The surface that the binder covers on ribosome-binding factor A from Bryobacterales is a helical face rich in glutamate, together with the loop and short helical turn that follow it. Arginine and a few hydrophobic side chains lie among the acidic ones. The binder is a nanobody of 126 residues. Every structure here is computed, and each statement about binding is inferred from those models without any measurement.

Target sequence: MDELRTRRVSETMREELSELIRFESSDPRLAEVDVTEVIVASDLRRADVLVSLPPGEAARQAALEGLEHARGYLKRQLAQRIDVHRMPELRFVPDSETSGAPLGRLLRRIRRGRPREDAPGKPE

Starting nanobody: QVQLVESGGGLVQAGDSLRLSCAASGRTDSIQLMAWFRQAPGKEREFVAAISLRSGRPYYADSVRGRFTISKDNAKNTVNLRMNSLKSEDTAIYYCAAPAKRGNVRIPDPGDYDYWGQGTQVTVSS

Backbone model:
């Protein structure tokens, strides 16, 4: 998929995931989760979903567990809303230990200049 | 700082159609969802329909799906509810509502809504 379409899909996914989390999730662990950016691989195998999490170690961990618990639901709902040949697997990435916004901008710059290769899978 | 005003209620017969409108005014740039609730005498307020002001995606209670249509008109800051095939059980006061900007919104839960209109009466006679 070319770079322009990949960017459009990424932006559309960010908007739709934000709406799903705010309006179509009943999990209280997700109440303060915001989707700040989505970075979709050009082969559509993976989407890094950058998220702003609530403050505090316990609340951050609960939010990540809630996102992992909801992953299949979010992917299924997203598949009904976005027209792509393959729906990528969602990988949730905290946008910063303190706020998320500065790290998210940095990750966008790094990814934009770079790789076609799959990132190695990592346990969360 | 947001005001919601319903209009279009009235007395109709079963099988008729009716169109409700909700006009939003004030600081409306923070509103991303608008919903209709209704309350019949002696009953709790129940969800009818909602629409995302960003995407236009509608949400419906099962009792009205297929009969009611919610739509938005962003140029007029209004949300409309077209009610077809009305039944006597649709008799209620209909309220327009919107949540404040932050947090999850359980769309069917009236407790998640911060702004409410005065309500408009819909009466469906047999």
């Amino acid at each position: 998929m070319d770079e322009l379409r990949t960017r459009r899909v990424s932006e559309t996914m960010r908007e739709e995931l934000s709406e799903l989390i705010r309006f179509e999730s009943s999990d209280p662990r997700l109440a303060e989760v915001d989707v700040t950016e989505v970075i979709v691989a050009s082969d559509l195998r993976r989407a890094d979903v950058l998220v702003s999490l609530p403050p505090g170690e316990a609340a951050r961990q609960a939010a990540l567990e809630g996102l992992e618990h909801a992953r299949g639901y979010l992917k299924r709902q997203l598949a009904q809303r976005i027209d792509v040949h393959r729906m990528p697997e969602l990988r949730f990435v905290p946008d910063s230990e303190t706020s998320g916004a500065p790290l998210g901008r940095l990750l966008r710059r790094i990814r934009r200049g770079r790789p076609r290769e799959d990132a190695p899978g990592k346990p969360e | 700082q947001v005001q919601l005003v319903e209009s279009g209620g009235g007395l109709v017969q079963a099988g008729d159609s009716l169109r409700l409108s909700c006009a939003a005014s004030g600081r409306t740039d923070s509103i991303q969802l608008m919903a209709w609730f209704r309350q019949a005498p002696g009953k709790e307020r129940e969800f009818v329909a909602a629409i995302s002001l960003r995407s236009g995606r509608p949400y419906y209670a099962d009792s009205v799906r297929g009969r009611f249509t919610i739509s938005k008109d962003n140029a007029k800051n209004t949300v409309n509810l077209r009610m077809n095939s009305l039944k006597s059980e649709d008799t209620a006061i209909y309220y327009c509502a919107a949540p404040a900007k932050r947090g999850n919104v359980r769309i069917p839960d009236p407790g998640d809504y911060d702004y409410w209109g005065q309500g408009t009466q819909v009466t469906v006679s047999s």

Residues are numbered sequentially along each chain, without an antibody numbering scheme. In the starting model, CDR1 meets the target's Arg22 and Phe23, CDR2 faces Glu15, Glu16, Glu19, Glu24 and Arg81, and CDR3 runs past Arg22 and Phe23 to Ala31. Each trial makes one swap in the reference, the best design so far, and is judged against it.

The first trial, S55W, replaces a CDR2 serine that hydrogen bonds to the target's Glu19. Predicted binding is greatly reduced. The model finds no reliable placement for the variant, so its contacts cannot be read. A rigid, largely nonpolar indole is probably a poor neighbour for the clustered carboxylates here.

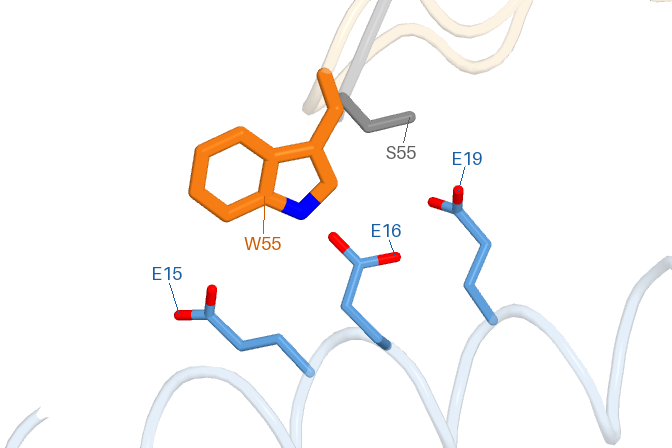
S55W laid onto the reference pose beside target Glu15, Glu16 and Glu19, with the old side chain gray, the new one orange and the target's residues blue. Here and below, any dashes link polar atoms that lie close in one sampled model; a bond that most other predictions lack is treated as absent in the text.

In CDR1, Q32D changes a glutamine that hydrogen bonds to the target's Arg22. The variant ranks better and becomes the reference. Asp32 forms a salt bridge with Arg22 and rests against both Arg22 and Phe23. Elsewhere in the binder, the backbone of Arg102 gains a hydrogen bond to Arg22, while Arg54 loses its hold on the target's Glu15. The benefit likely comes from meeting the arginine with an opposite charge on a short side chain.

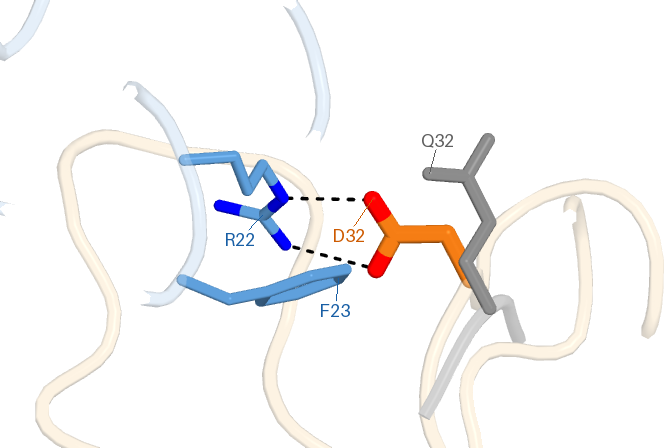
Q32D with target Arg22 and Phe23.

S52W alters another CDR2 serine that hydrogen bonds to the target's Glu19. The swap is predicted to be severely damaging, and no convincing complex emerges. Position 52 lies close to the target helix, where there is presumably too little room for tryptophan.

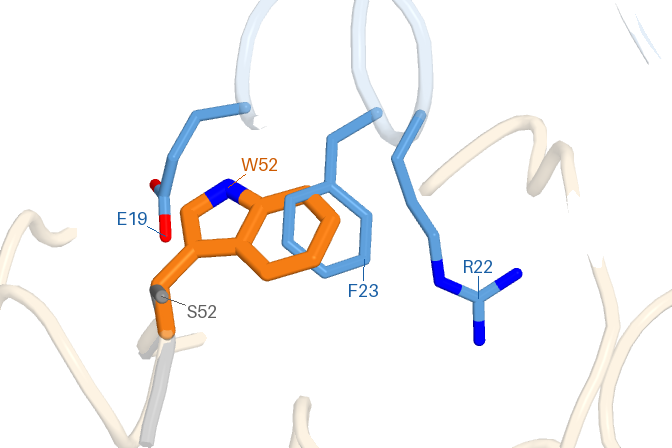
S52W laid onto the reference pose, with target Glu19, Arg22 and Phe23.

G103I adds a side chain to a CDR3 glycine whose backbone hydrogen bonds to the target's Arg22. This design ranks far worse, with its position on the target left uncertain. Glycine allows close approach and unusual backbone angles, and a β-branched isoleucine could obstruct either.

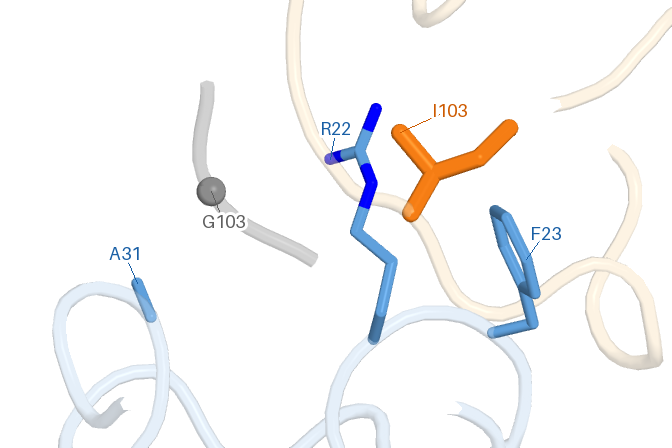
G103I laid onto the reference pose, with target Arg22, Phe23 and Ala31.

The neighbouring swap, N104L, replaces an asparagine that touches the target's Ala31 and hydrogen bonds to the backbone of Ser25. Predicted binding is improved, and Leu104 is carried forward alongside Asp32. The leucine gives up the hydrogen bond but settles against the target's Ile21, Leu30 and Ala31. The binder's Arg54 also recovers salt bridges to Glu15 and Glu16. Leucine appears to fill this partly nonpolar site better than asparagine does.

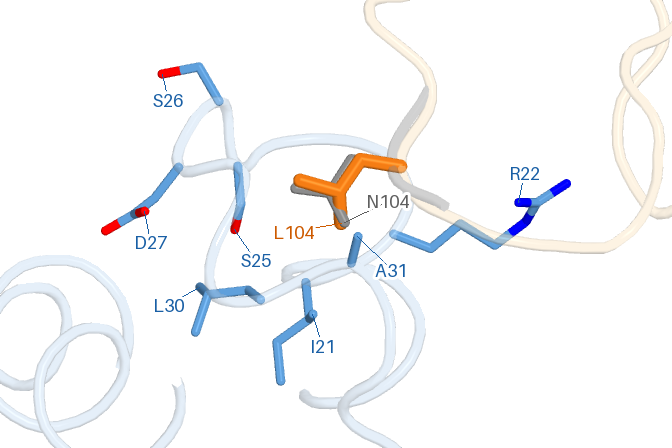
N104L among target Ile21, Arg22, Ser25, Ser26, Asp27, Leu30 and Ala31.

Y59H concerns a CDR2 tyrosine that lies against the target's Glu24 and hydrogen bonds to it. The modelled interaction gets weaker. His59 only grazes Glu24, and the binder's Arg54 loses its contacts with Glu15 and Glu16. The shorter histidine probably cannot reach the carboxylate as the tyrosine hydroxyl does.

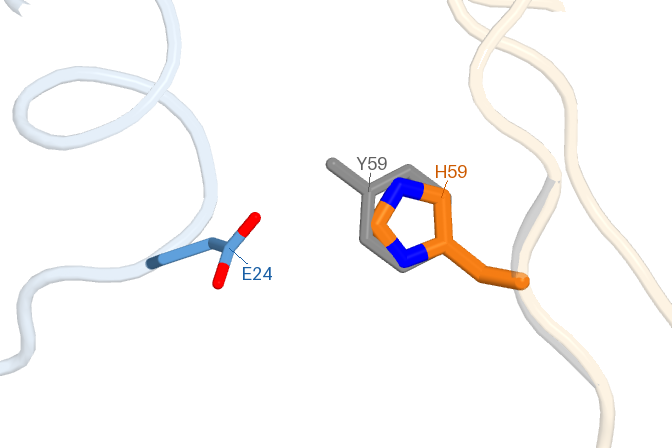
Y59H and target Glu24, with the old binder laid onto the new pose.

R54F exchanges a CDR2 arginine that rests on the target's Glu15 and forms salt bridges with Glu15, Glu16 and Glu19. The variant ranks worse. Phe54 makes no lasting contact with the target, most likely because an uncharged ring has little to offer a row of glutamates.

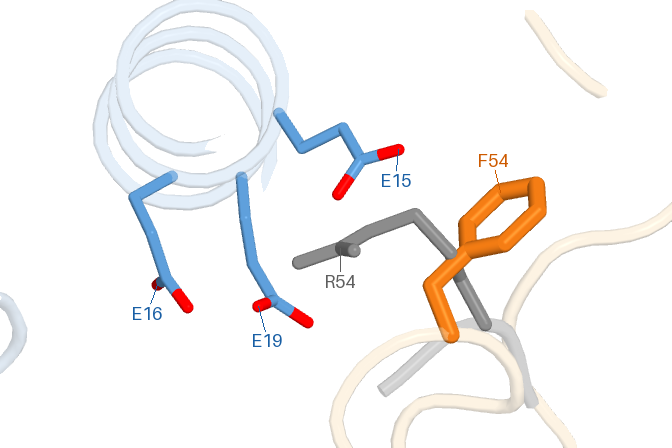
R54F beside target Glu15, Glu16 and Glu19.

In CDR3, P99E replaces a proline that makes only glancing contact with the target's Arg22. Predicted binding falls sharply, and the model cannot place the binder with confidence. So small a contact does not explain the loss. The proline may instead help to shape the loop that carries residues 103 to 105.

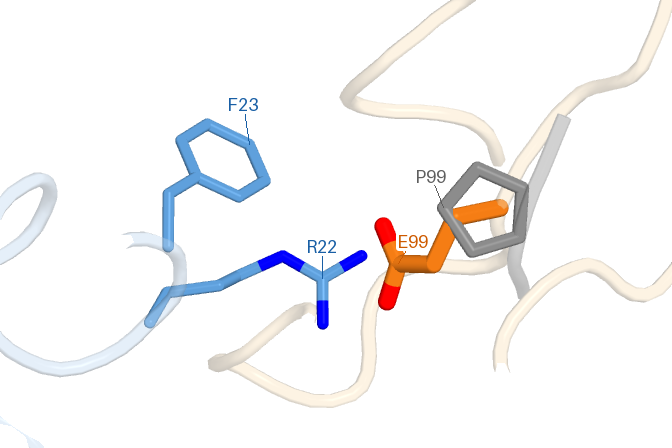
P99E laid onto the reference pose, with target Arg22 and Phe23.

V105Y changes a CDR3 valine that sits against the target's Arg22 and Phe23 and shares a main-chain hydrogen bond with Arg22. It is predicted to be highly damaging, leaving no dependable model of the complex. A backbone bond requires the chains to stay close, and the much larger tyrosine may force them apart.

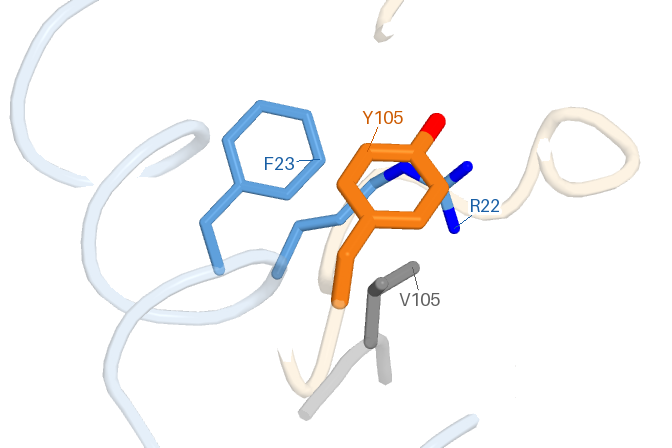
V105Y laid onto the reference pose, with target Arg22 and Phe23.

G103S returns to the CDR3 glycine that bonds through its backbone to the target's Arg22. Predicted binding is reduced, though less than with isoleucine. Ser103 hydrogen bonds to the backbone of the target's Ala31 and touches Glu32, but the bond to Arg22 is gone. Even a small side chain seems to disturb this part of the loop, and the new contacts do not compensate.

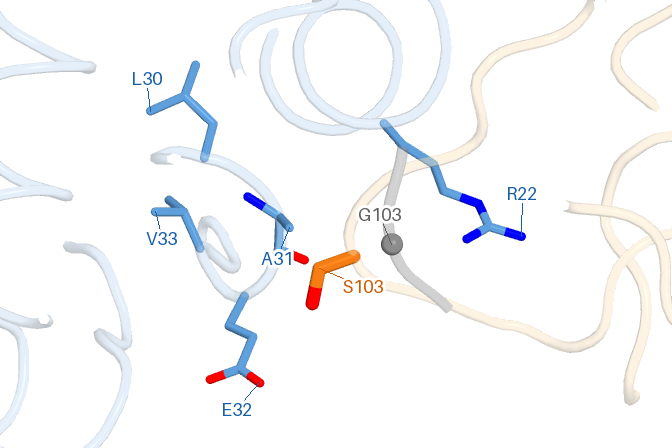
G103S with target Arg22, Leu30, Ala31, Glu32 and Val33.

D32E lengthens by one methylene the CDR1 aspartate that pairs with the target's Arg22 and rests on Arg22 and Phe23. The design ranks far worse. The binder's Glu32 keeps the salt bridge but loses the close packing. Its Leu104 now touches Arg22, while its Arg54 leaves Glu15 and Glu16 and comes near the like charge of the target's Arg14. Charge alone therefore seems insufficient, and the longer side chain may reach Arg22 only by unsettling the rest of the interface.

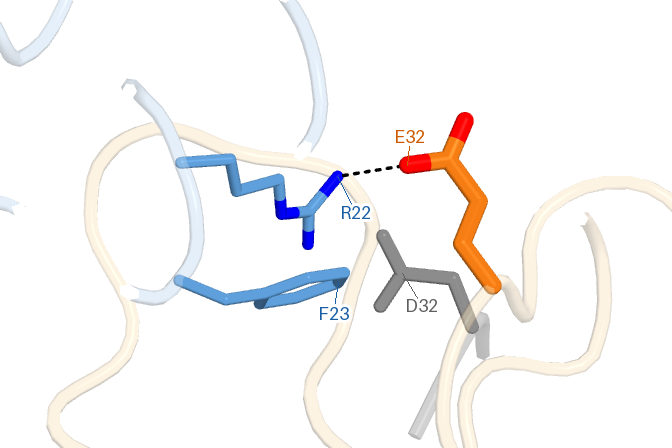
D32E with target Arg22 and Phe23.

S55R revisits the CDR2 serine that hydrogen bonds to the target's Glu19. The modelled interaction gets stronger, and the variant becomes the reference. Arg55 lies along Glu15, Glu16 and Glu19, forms salt bridges with the first two, and bonds to Glu19 through its backbone. The binder's Arg54 yields its salt bridges to Glu16 and Glu19, while Ser52 gains contact with the target's Phe23 and Leu104 with Ser26. Set beside the tryptophan result, this suggests that a large residue suits position 55 if it is flexible and positively charged.

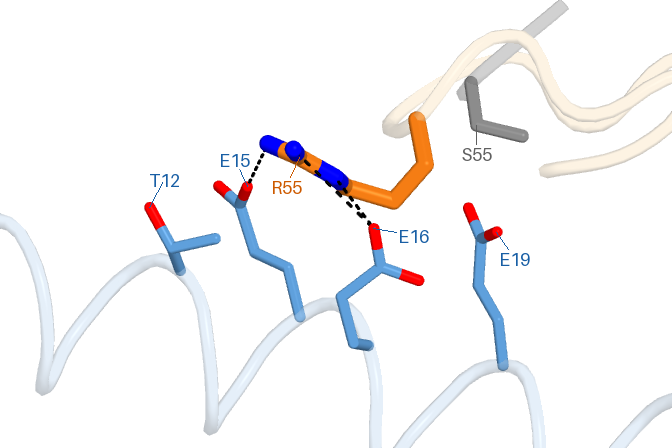
S55R with target Thr12, Glu15, Glu16 and Glu19.

S52D places a carboxylate on the CDR2 serine that bonds to the target's Glu19 and now also touches Phe23. The swap is predicted to be severely damaging, with no credible binding arrangement. Aspartate cannot donate the serine's hydrogen bond and would be expected to repel Glu19. Together with S52W, this points to a need for a small, neutral donor.

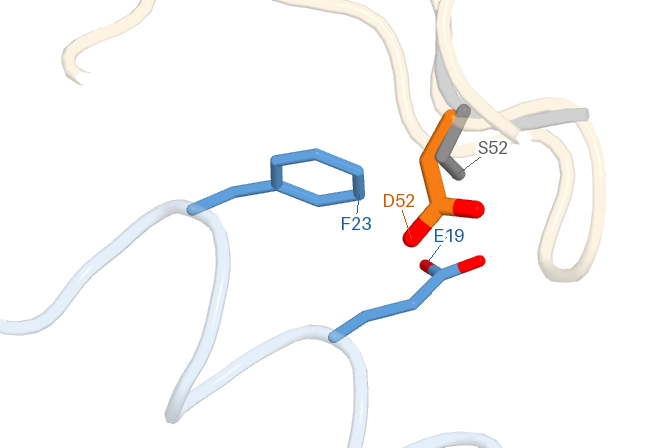
S52D laid onto the reference pose, with target Glu19 and Phe23.

L104G removes the CDR3 side chain that rests on the target's Ile21, Ser26, Leu30 and Ala31. The variant ranks worse. Gly104 makes a main-chain hydrogen bond with Ala31, and the binder shifts on the target, so that its Arg57 gains a salt bridge to Glu24 and its Asp32 loses contact with Phe23. A side chain at 104 probably helps to hold the binder in register.

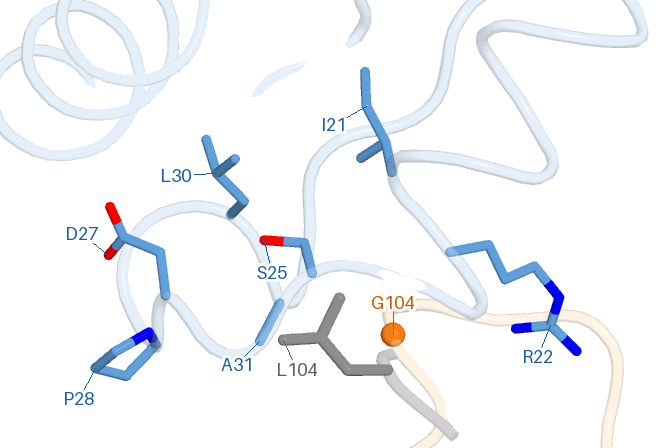
L104G with target Ile21, Arg22, Ser25, Asp27, Pro28, Leu30 and Ala31.

L104Q puts a polar amide in place of the same leucine, which contacts the target's Ile21, Ser26, Leu30 and Ala31. Predicted binding is essentially unchanged, and the reference keeps its leucine. Gln104 still touches Ala31 and hydrogen bonds to Ser25, including its backbone, and to the backbone of Asp27. The site apparently accepts either nonpolar packing or hydrogen bonding, and glutamine may reach loop partners that the shorter asparagine cannot.

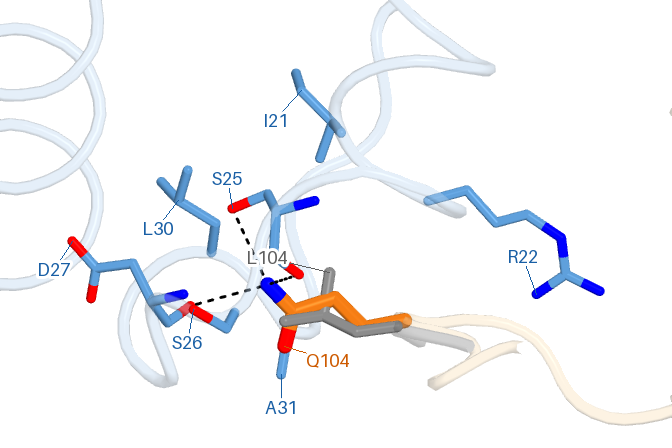
L104Q among target Ile21, Arg22, Ser25, Ser26, Asp27, Leu30 and Ala31.

The best design overall carries Q32D, S55R and N104L. It ranks far better than the starting nanobody, and its interface is predicted with confidence.

Final nanobody: QVQLVESGGGLVQAGDSLRLSCAASGRTDSIDLMAWFRQAPGKEREFVAAISLRRGRPYYADSVRGRFTISKDNAKNTVNLRMNSLKSEDTAIYYCAAPAKRGLVRIPDPGDYDYWGQGTQVTVSS

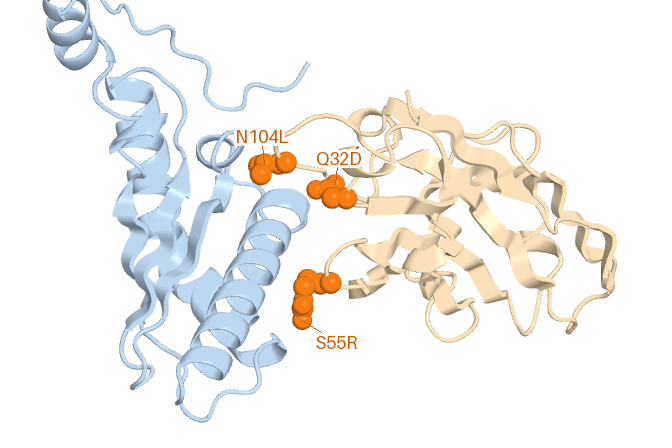
The whole final complex, with the target pale blue, the binder pale orange and the side chains that differ from the start as orange spheres.

The predictions favor a binder that fits closely around the target's Arg22 and Phe23. That means a short acidic side chain at binder position 32, glycine at 103 and a compact valine at 105, with the last two bonding to Arg22 through their backbones. The binder's Leu33 and Ile107 also rest on Phe23, although neither is varied here. Facing the target's Glu15, Glu16 and Glu19, the models prefer arginine at 54 and 55 and a small hydrogen-bond donor, serine, at 52. Tyrosine at 59 reaches the target's Glu24, and the site beside Ala31 is served about equally by leucine or glutamine at 104.

The same predictions argue against bulky aromatics at 52, 54, 55 and 105, a negative charge at 52, and the longer glutamate at 32. They also disfavor histidine at 59, adding a side chain at 103 or removing the one at 104. The binder's Pro99 appears worth keeping despite its slight contact, probably for the shape it gives to CDR3.